The target is the flagella basal body P-ring formation protein FlgA, from Enterobacterales.

Target sequence: MKPDIYLPVIVAKNTLERGAVISPSDIELKKRNISSSRAGVITNPDEVVGLTVKRRIRDLQPISPAQLDQPIMVDRGQRVVMIAEQDGIEARTMGEAMKKGRKGDMIKVKNESSQRVVSAVVDNMGVVRMLYAPGQ

Starting minibinder: SPERIEIRVSRDEDGPPPLPLFIDPDVPGVREKIREIVGWILLLEDDEELDRVVRRANRKLDEAIARRRQ

The two are predicted to dock like this:
């Protein structure tokens, strides 16, 4: 016997067609039984507002990440801010993105100061975060 | 978290633009952690260059802390 699990998830208030940009008025939190339907759900409105619909979302249905297109935040050749942060200390430097990326993508970035290429994660428009602290 | 101190540290007198650091001065072991992050962000292989940059950073941090306490 499966337990019923109800979780507040983001649902579409109206059908959202491919290419629509999600506004706060398009969505609401609704409790849904997720016991038998565990395809990715979203519980934080900030994760959907402003994104473009990649695949049609029917009204009153939970929004899944697969239905959303993430914006490109870094272009190939773009000068980006590289951030290293650890334990209350942040350092910033400039780099050149070696490929385009969306938030969460791991890309190679050429450090402007050292000319060395490192892997970094796209964090925001024109901003990347360095992944690995020294001594790993 | 307390307000961070901003310092700007030069690698060389006529070298690249200064490195901005934003530091919570109350972090335990802050000076050792500064060394780690400077080495990380600058990708320095030369320990003597790293030591020089870190000494400049610590000096600027000390000055900024002193100014804040006035």
């Amino acid at each position: 016997m499966k337990p019923d699990i109800y979780l507040p998830v983001i649902v579409a208030k109206n059908t959202l067609e491919r290419g629509a940009v999600i506004s706060p008025s398009d969505i609401e939190l609704k409790k849904r039984n997720i016991s038998s339907s565990r395809a990715g759900v979203i519980t934080n409105p900030d994760e959907v507002v402003g994104l473009t619909v990649k695949r049609r979302i029917r009204d009153l249905q939970p929004i899944s990440p697969a239905q959303l297109d993430q914006p490109i935040m870094v272009d190939r050749g773009q000068r980006v801010v590289m951030i290293a942060e650890q334990d209350g200390i942040e350092a910033r430097t400039m780099g050149e993105a070696m490929k385009k990326g969306r938030k969460g993508d791991m890309i190679k970035v050429k450090n402007e100061s050292s000319q060395r290429v490192v892997s970094a994660v796209v964090d925001n428009m024109g901003v990347v975060r360095m992944l690995y602290a020294p001594g790993q | 978290s307390p307000e961070r101190i901003e310092i700007r540290v030069s690698r060389d007198e006529d070298g690249p633009p200064p490195l901005p650091l934003f530091i919570d001065p109350d972090v335990p072991g802050v000076r050792e952690k500064i060394r780690e992050i400077v080495g990380w962000i600058l990708l320095l292989e030369d320990d003597e260059e790293l030591d020089r940059v870190v000494r400049r950073a610590n000096r600027k941090l000390d000055e900024a802390i002193a100014r804040r306490r006035q």

All structures and binding effects described here are computed predictions, and none has been measured.

## Mutant 1: positions 40 and 43

The starting design is the first template, the best design so far. Changing W to M at position 40 and L to Q at position 43 leaves predicted binding about the same, so neither mutation is kept.

The binder's W40, on the first helix, lies against target A84, M130 and Y132 to P134, and hydrogen-bonds to the Y132 backbone. Methionine retains only the packing with M130 and Y132. In the following loop, position 43 trades target N111, R116 and V118 for S114. Methionine may cover enough of the hydrophobic patch to stand in for the ring.

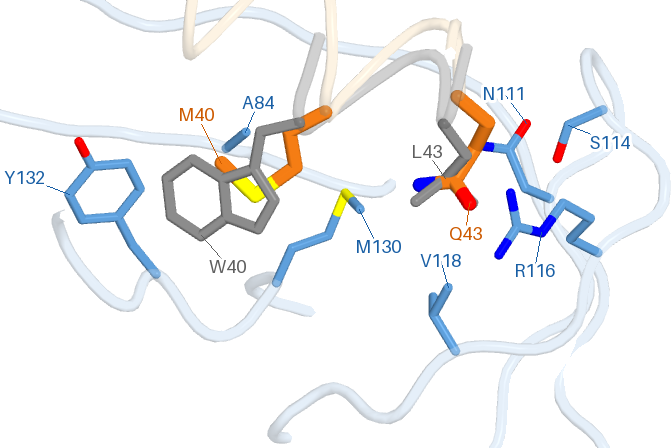
W to M at position 40 and L to Q at position 43, with old side chains gray, new ones orange and target residues, including S114, R116, M130 and Y132, blue. In every panel, a dashed line is a polar contact in that particular model; the description keeps to bonds found in a majority of the models.

## Mutant 2: position 18

P to N at position 18 is predicted to boost binding, and this mutant becomes the template.

The proline, in the binder's second strand, has no lasting target contact, and asparagine only grazes target R92. Elsewhere, binder V27 meets target D87, while binder W40 loses its hydrogen bond. These contacts do not explain the gain. Possibly the strand, which pairs with the target's backbone, settles better without a proline here.

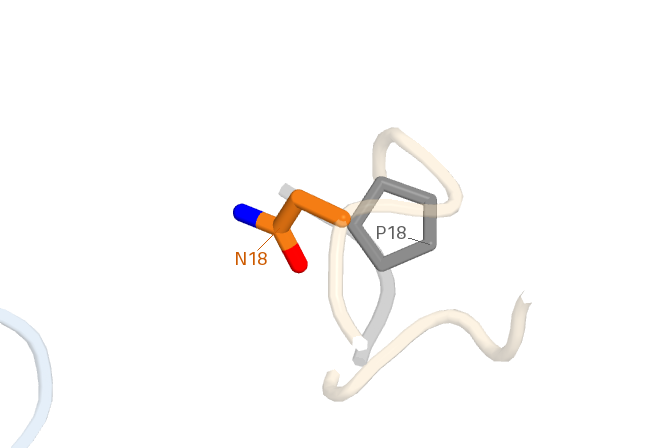
P to N at position 18, with no target residue near enough to be drawn.

## Mutant 3: position 19

With L to W at position 19, the design is less likely to bind, by the model, and leucine stays.

Leucine scarcely reaches target R92, whereas tryptophan presses against R92, T93 and S113 and hydrogen-bonds to T93. However, binder R11 loses its hydrogen bond to target S113. The large ring may crowd this end of the strand, costing more than its new contacts return.

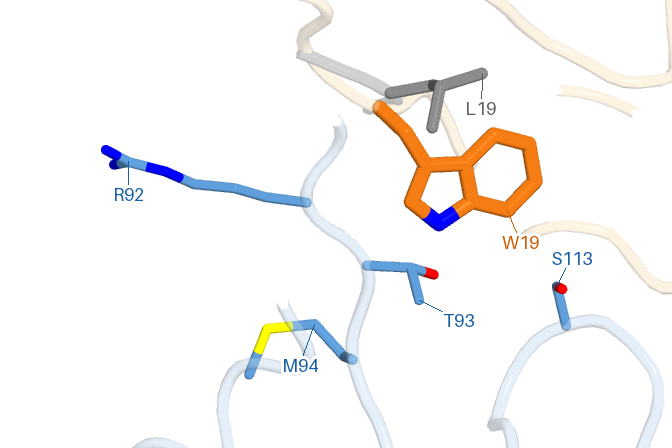
L to W at position 19, beside target R92, T93, M94 and S113.

## Mutant 4: position 22

F to Y at position 22 makes little difference to predicted binding and is not adopted.

Both rings rest on target E90 and R92, and both residues form a backbone hydrogen bond with E90. The added hydroxyl finds no partner on the target, which probably makes the two interchangeable.

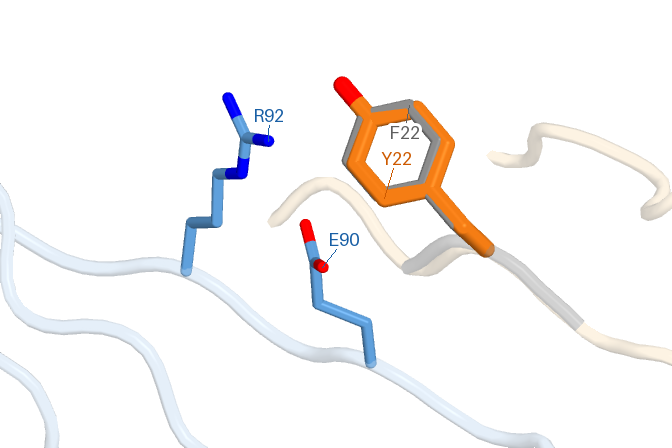
F to Y at position 22, with target E90 and R92.

## Mutant 5: positions 22 and 24

Combining F to W at position 22 with D to E at position 24 gives a design about as likely to bind, by the model. The template stands.

Tryptophan covers target E90 and R92 as phenylalanine does, and glutamate preserves aspartate's contact with target G88. The hydrogen bonds at both positions run from backbone to backbone, which may be why similar side chains serve equally well.

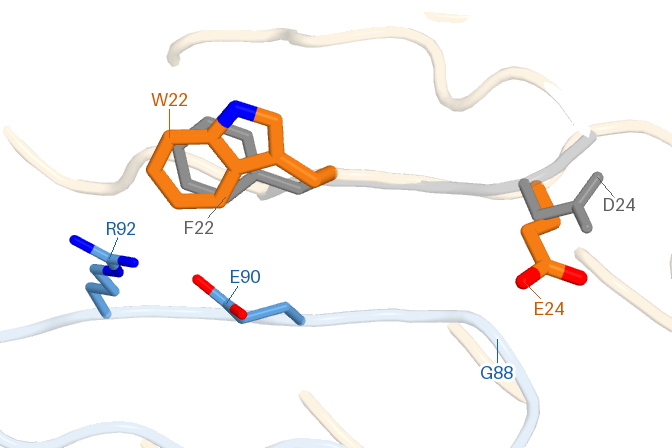
F to W at position 22 and D to E at position 24, along target G88, E90 and R92.

## Mutant 6: position 19

Predicted binding holds steady after L to F at position 19, so the template keeps its leucine.

A glancing contact with target R92 becomes fuller packing against A91 and R92, to no apparent benefit. Unlike tryptophan, this smaller ring spares the hydrogen bond from binder R11 to target S113, consistent with a limit on size here.

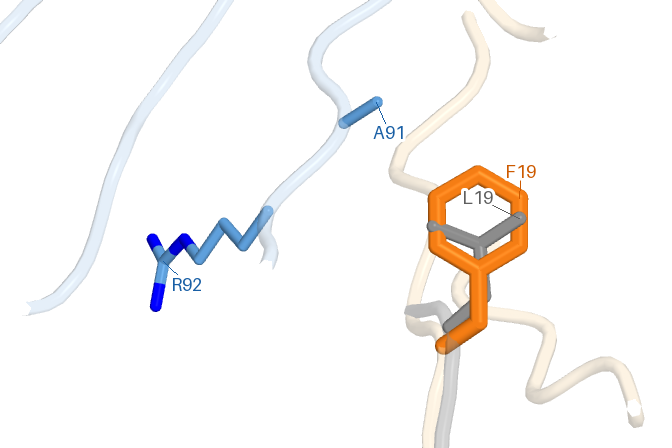
L to F at position 19, next to target A91 and R92.

## Mutant 7: positions 41 and 43

Together, I to F at position 41 and L to M at position 43 are predicted to diminish binding sharply. Both are discarded.

The binder's I41 sits against target A84, A91, R92 and T93, with its backbone hydrogen-bonded to target N111. Phenylalanine reaches target M130 but loses R92 and that bond. Methionine at 43 gives up target N111, V118 and a backbone hydrogen bond to R116, and binder R11 and I37 also lose contacts. A rigid ring at 41 may prop the helix away from the target's strands, though the two mutations cannot be judged separately.

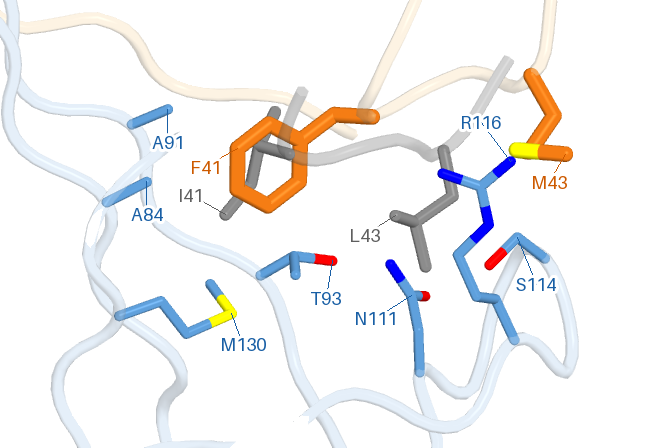
I to F at position 41 and L to M at position 43, among target A84, A91, T93, N111, R116 and M130.

## Mutant 8: position 34

I to V at position 34 has no clear effect on modelled binding and is not carried forward.

Either side chain only brushes target I89 from the binder's helix, so removing a methyl group presumably uncovers very little of the interface.

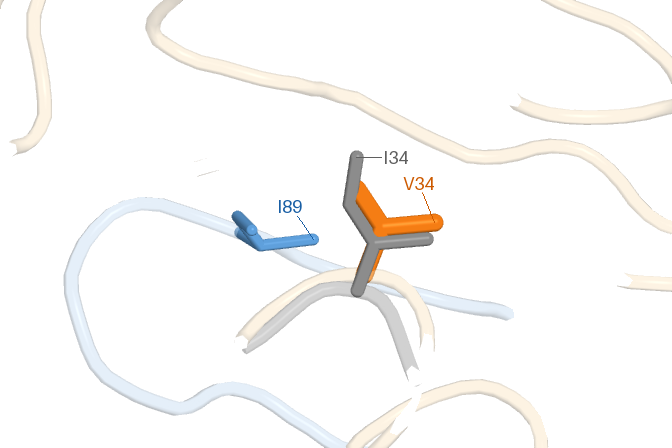
I to V at position 34, near target I89.

## Mutant 9: positions 36 and 43

A mutant with E to V at position 36 and L to G at position 43 is about as likely to bind as the template, by the model, and does not replace it.

Valine loses glutamate's faint contacts with target Q86 and Y132. Glycine reduces leucine's packing with target N111, S114, R116 and V118 to a light touch on S114 and R116. Leucine thus seems less important than its contacts suggest, unless the mutation at 36 offsets its loss.

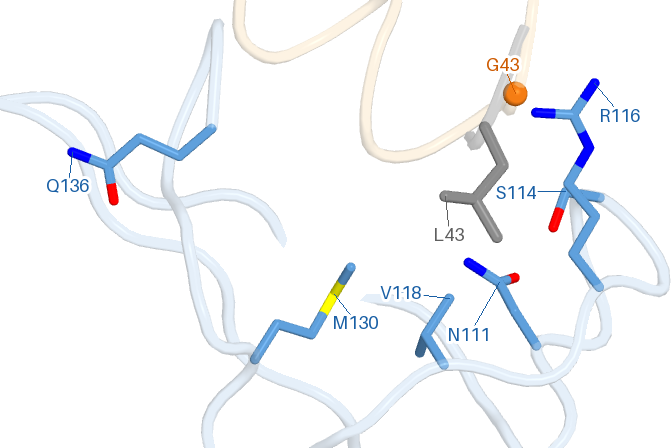
L to G at position 43, with target N111, S114, R116 and V118.

## Mutant 10: position 45

E to D at position 45 is predicted to leave binding much as it is, and glutamate is retained.

The shorter acid still forms the salt bridge with target R116. The binder's loop and the long arginine side chain can probably absorb the difference in reach.

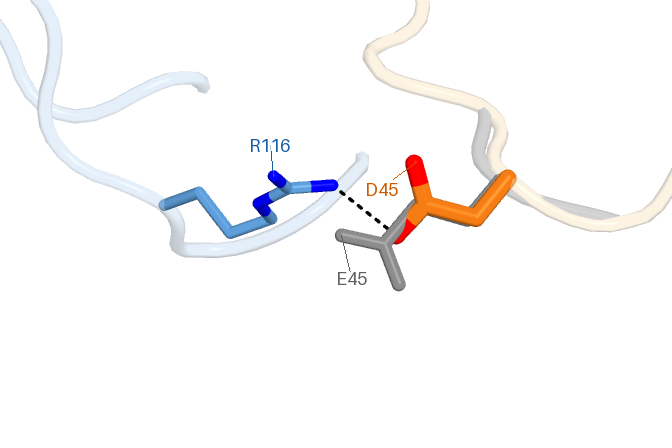
E to D at position 45, opposite target R116.

## Mutant 11: position 21

L to A at position 21 makes the design less likely to bind, by the model, so it is dropped.

Both residues contact target A91, and the partners alone do not explain the decline. Because A91 is so small, the binder may need leucine's bulk to fill the space above it, or to support its own strand.

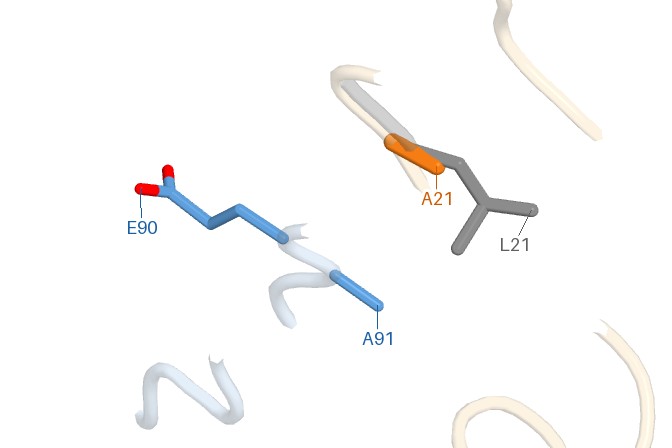
L to A at position 21, beside target E90 and A91.

## Mutant 12: positions 27 and 43

Pairing V to I at position 27 with L to G at position 43 is roughly neutral for predicted binding. The template is unchanged.

Isoleucine extends valine's contact with target D87 to G88 and I89, while glycine again sheds most of leucine's contacts. The same outcome with a different partner mutation strengthens the inference that the side chain at 43 is dispensable.

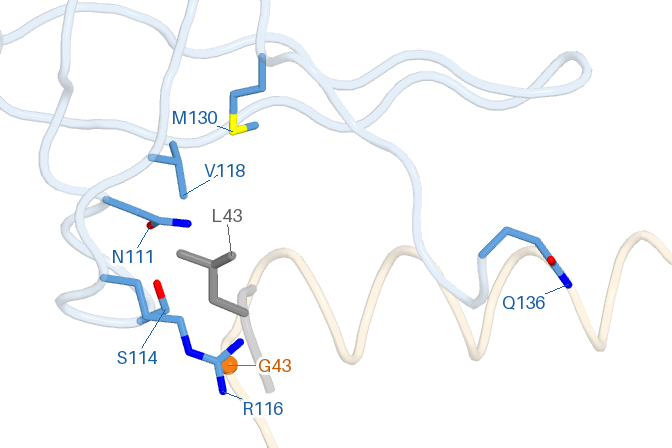
L to G at position 43, facing target N111, S114, R116 and V118.

## Mutant 13: positions 22 and 41

With F to H at position 22 and I to F at position 41, the design is far less likely to bind, by the model. Neither mutation is kept.

Histidine holds the backbone bond to target E90 but no longer lies against E90 and R92. Phenylalanine at 41 again gains target M130 while losing R92 and the bond to N111. As the mutation shared with mutant 7, it is the likelier cause, although it is not tested alone.

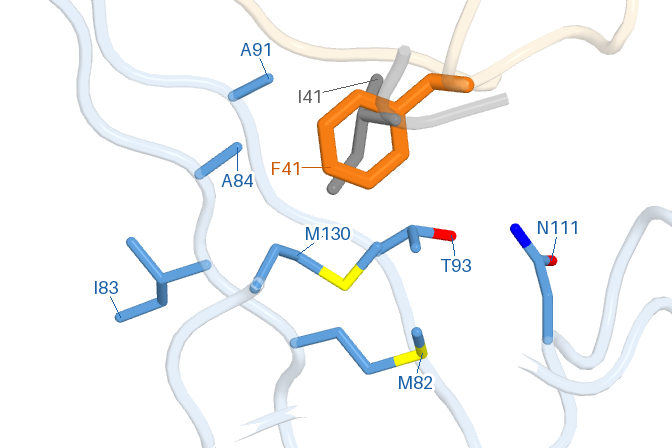
I to F at position 41, among target M82, A84, A91, T93, N111 and M130.

## Mutant 14: positions 24 and 37

The combination of D to S at position 24 and I to F at position 37 is predicted to diminish binding and is set aside.

Serine keeps the backbone pairing with target G88 and adds a hydrogen bond to it. At 37, phenylalanine occupies isoleucine's site on target A84, E85, I89 and A91, but exchanges E90 for Q86. Binder R4 also loses its salt bridge with target E85 and approaches the like-charged target R92. The ring may be too bulky for this site, but either mutation could be responsible.

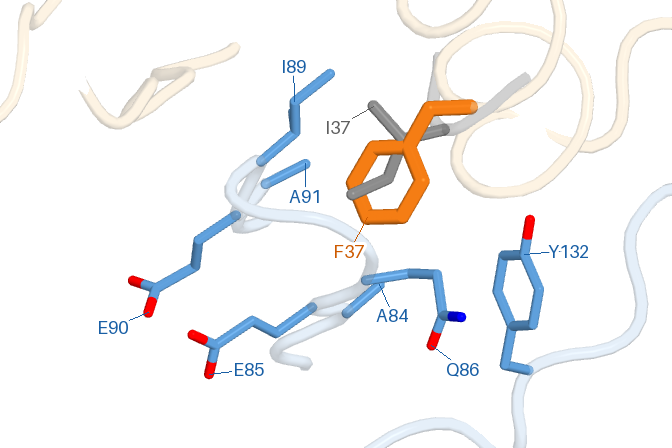
I to F at position 37, against target A84, E85, Q86, I89 and A91.

## Mutant 15: positions 20 and 36

With P to I at position 20 and E to A at position 36, the design is more likely to bind, by the model, and becomes the template.

Isoleucine preserves proline's backbone bond with target R92, though not its packing, and alanine drops glutamate's marginal contacts with target Q86 and Y132. The gains appear elsewhere: the backbone of binder N18 bonds to target T93, binder R11 settles against target S113, and binder W40 regains its bond to target Y132.

Isoleucine suits a β-strand and may help extend the pairing, while alanine suits a helix and removes a negative charge near target D87. Either or both could contribute.

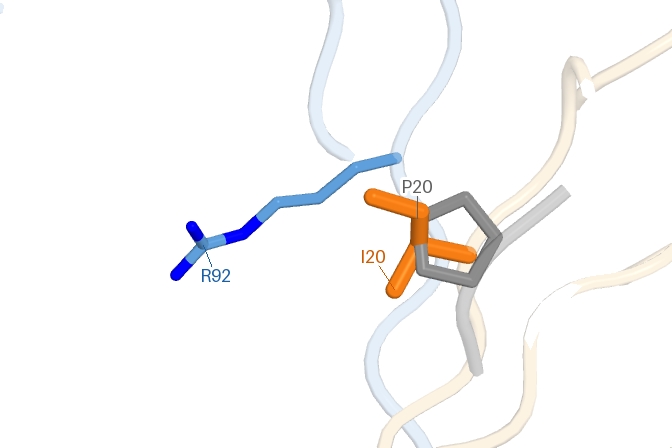
P to I at position 20, alongside target R92.

## Mutant 16: positions 22 and 45

F to Q at position 22 and E to Y at position 45 together produce no clear shift in predicted binding, and the template stays.

Glutamine keeps the backbone bond to target E90 without the ring's packing on E90 and R92. Tyrosine still touches target R116 but cannot form the salt bridge. Neither that ring nor that charge appears essential, which points further toward position 41 as the problem in mutant 13.

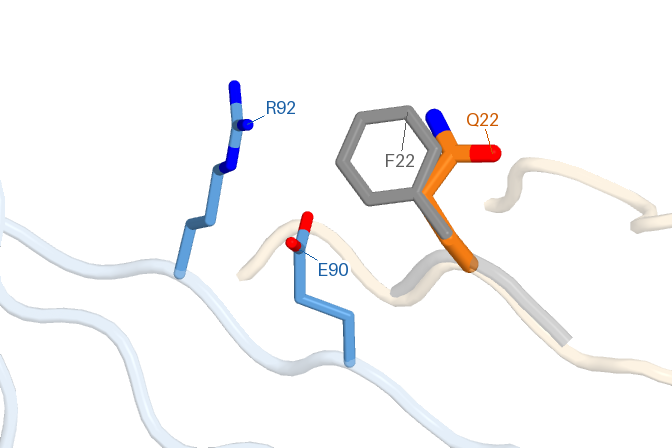
F to Q at position 22, with target E90 and R92.

## Mutant 17: position 19

After L to A at position 19, the design is about equally likely to bind, by the model, so leucine remains.

Leucine skims target A91 and R92, and alanine skims R92 and T93. In contrast to position 21, there seems to be little useful packing to lose.

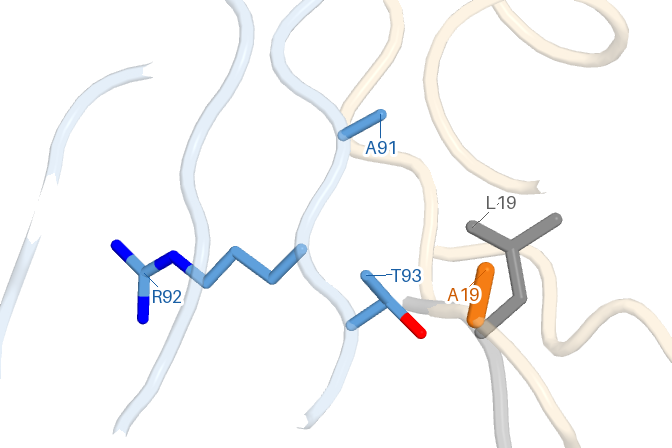
L to A at position 19, near target A91, R92 and T93.

## Mutant 18: positions 4 and 18

Changing R to L at position 4 and N to H at position 18 leaves expected binding essentially level. Neither is adopted.

Leucine forfeits arginine's salt bridge with target E85. Histidine maintains the backbone bond to target T93 and adds a hydrogen bond to target S113. The loss and gain may cancel, or both may be minor.

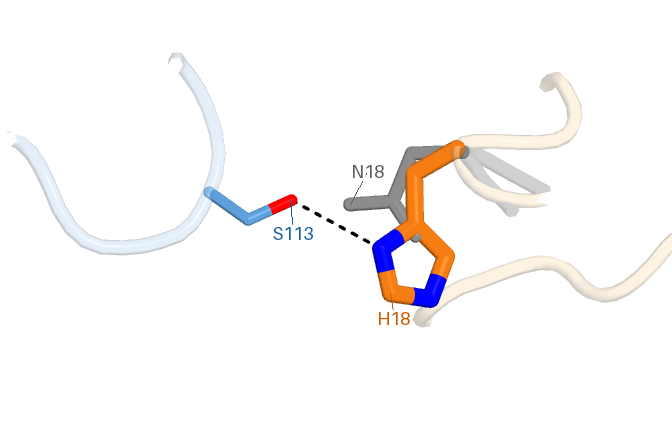
N to H at position 18, beside target S113.

## The resulting design

The best design overall is mutant 15, which is more likely to bind than the start, by the model, and has a confidently predicted interface. It carries P to N at position 18, P to I at position 20 and E to A at position 36.

Final sequence: SPERIEIRVSRDEDGPPNLILFIDPDVPGVREKIRAIVGWILLLEDDEELDRVVRRANRKLDEAIARRRQ

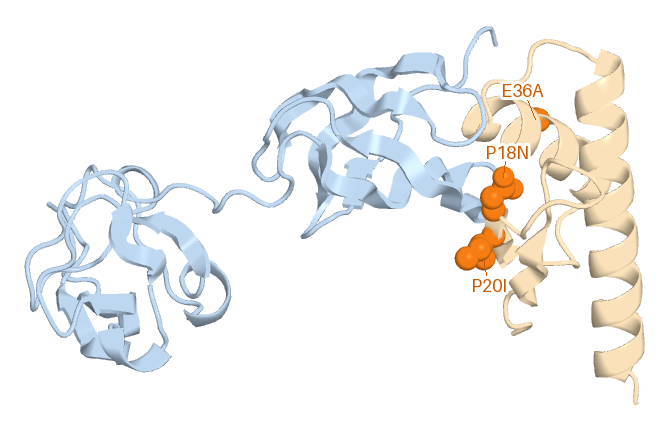
The whole final complex, with the target pale blue, the binder pale orange and side chains that differ from the start as orange spheres.

## What FlgA wants from a binder

The predictions favor a binder whose positions 18 to 24 pair, through their backbone, with target G88 to T93. Both improvements remove a proline from this stretch, although only the one at 18 is isolated. Leucine is preferred to alanine at 21, over target A91. Position 22 accepts F, Y, W or Q, and position 19 accepts A, L or F, but tryptophan there is best avoided.

They also favor a hydrophobic helix face, formed by binder I37, W40 and I41, over target A84, I89, A91, T93, M130 and Y132. Branched aliphatic side chains look best at 37 and 41. Every mutant with phenylalanine at either site loses predicted binding, severely so at 41, though each carries a second mutation. Methionine appears tolerable at 40.

The side chain at binder position 43 and the salt bridges from binder R4 and E45 seem more negotiable. Extra peripheral contacts bring little by themselves, and the predictions put backbone pairing and an uncrowded hydrophobic center first.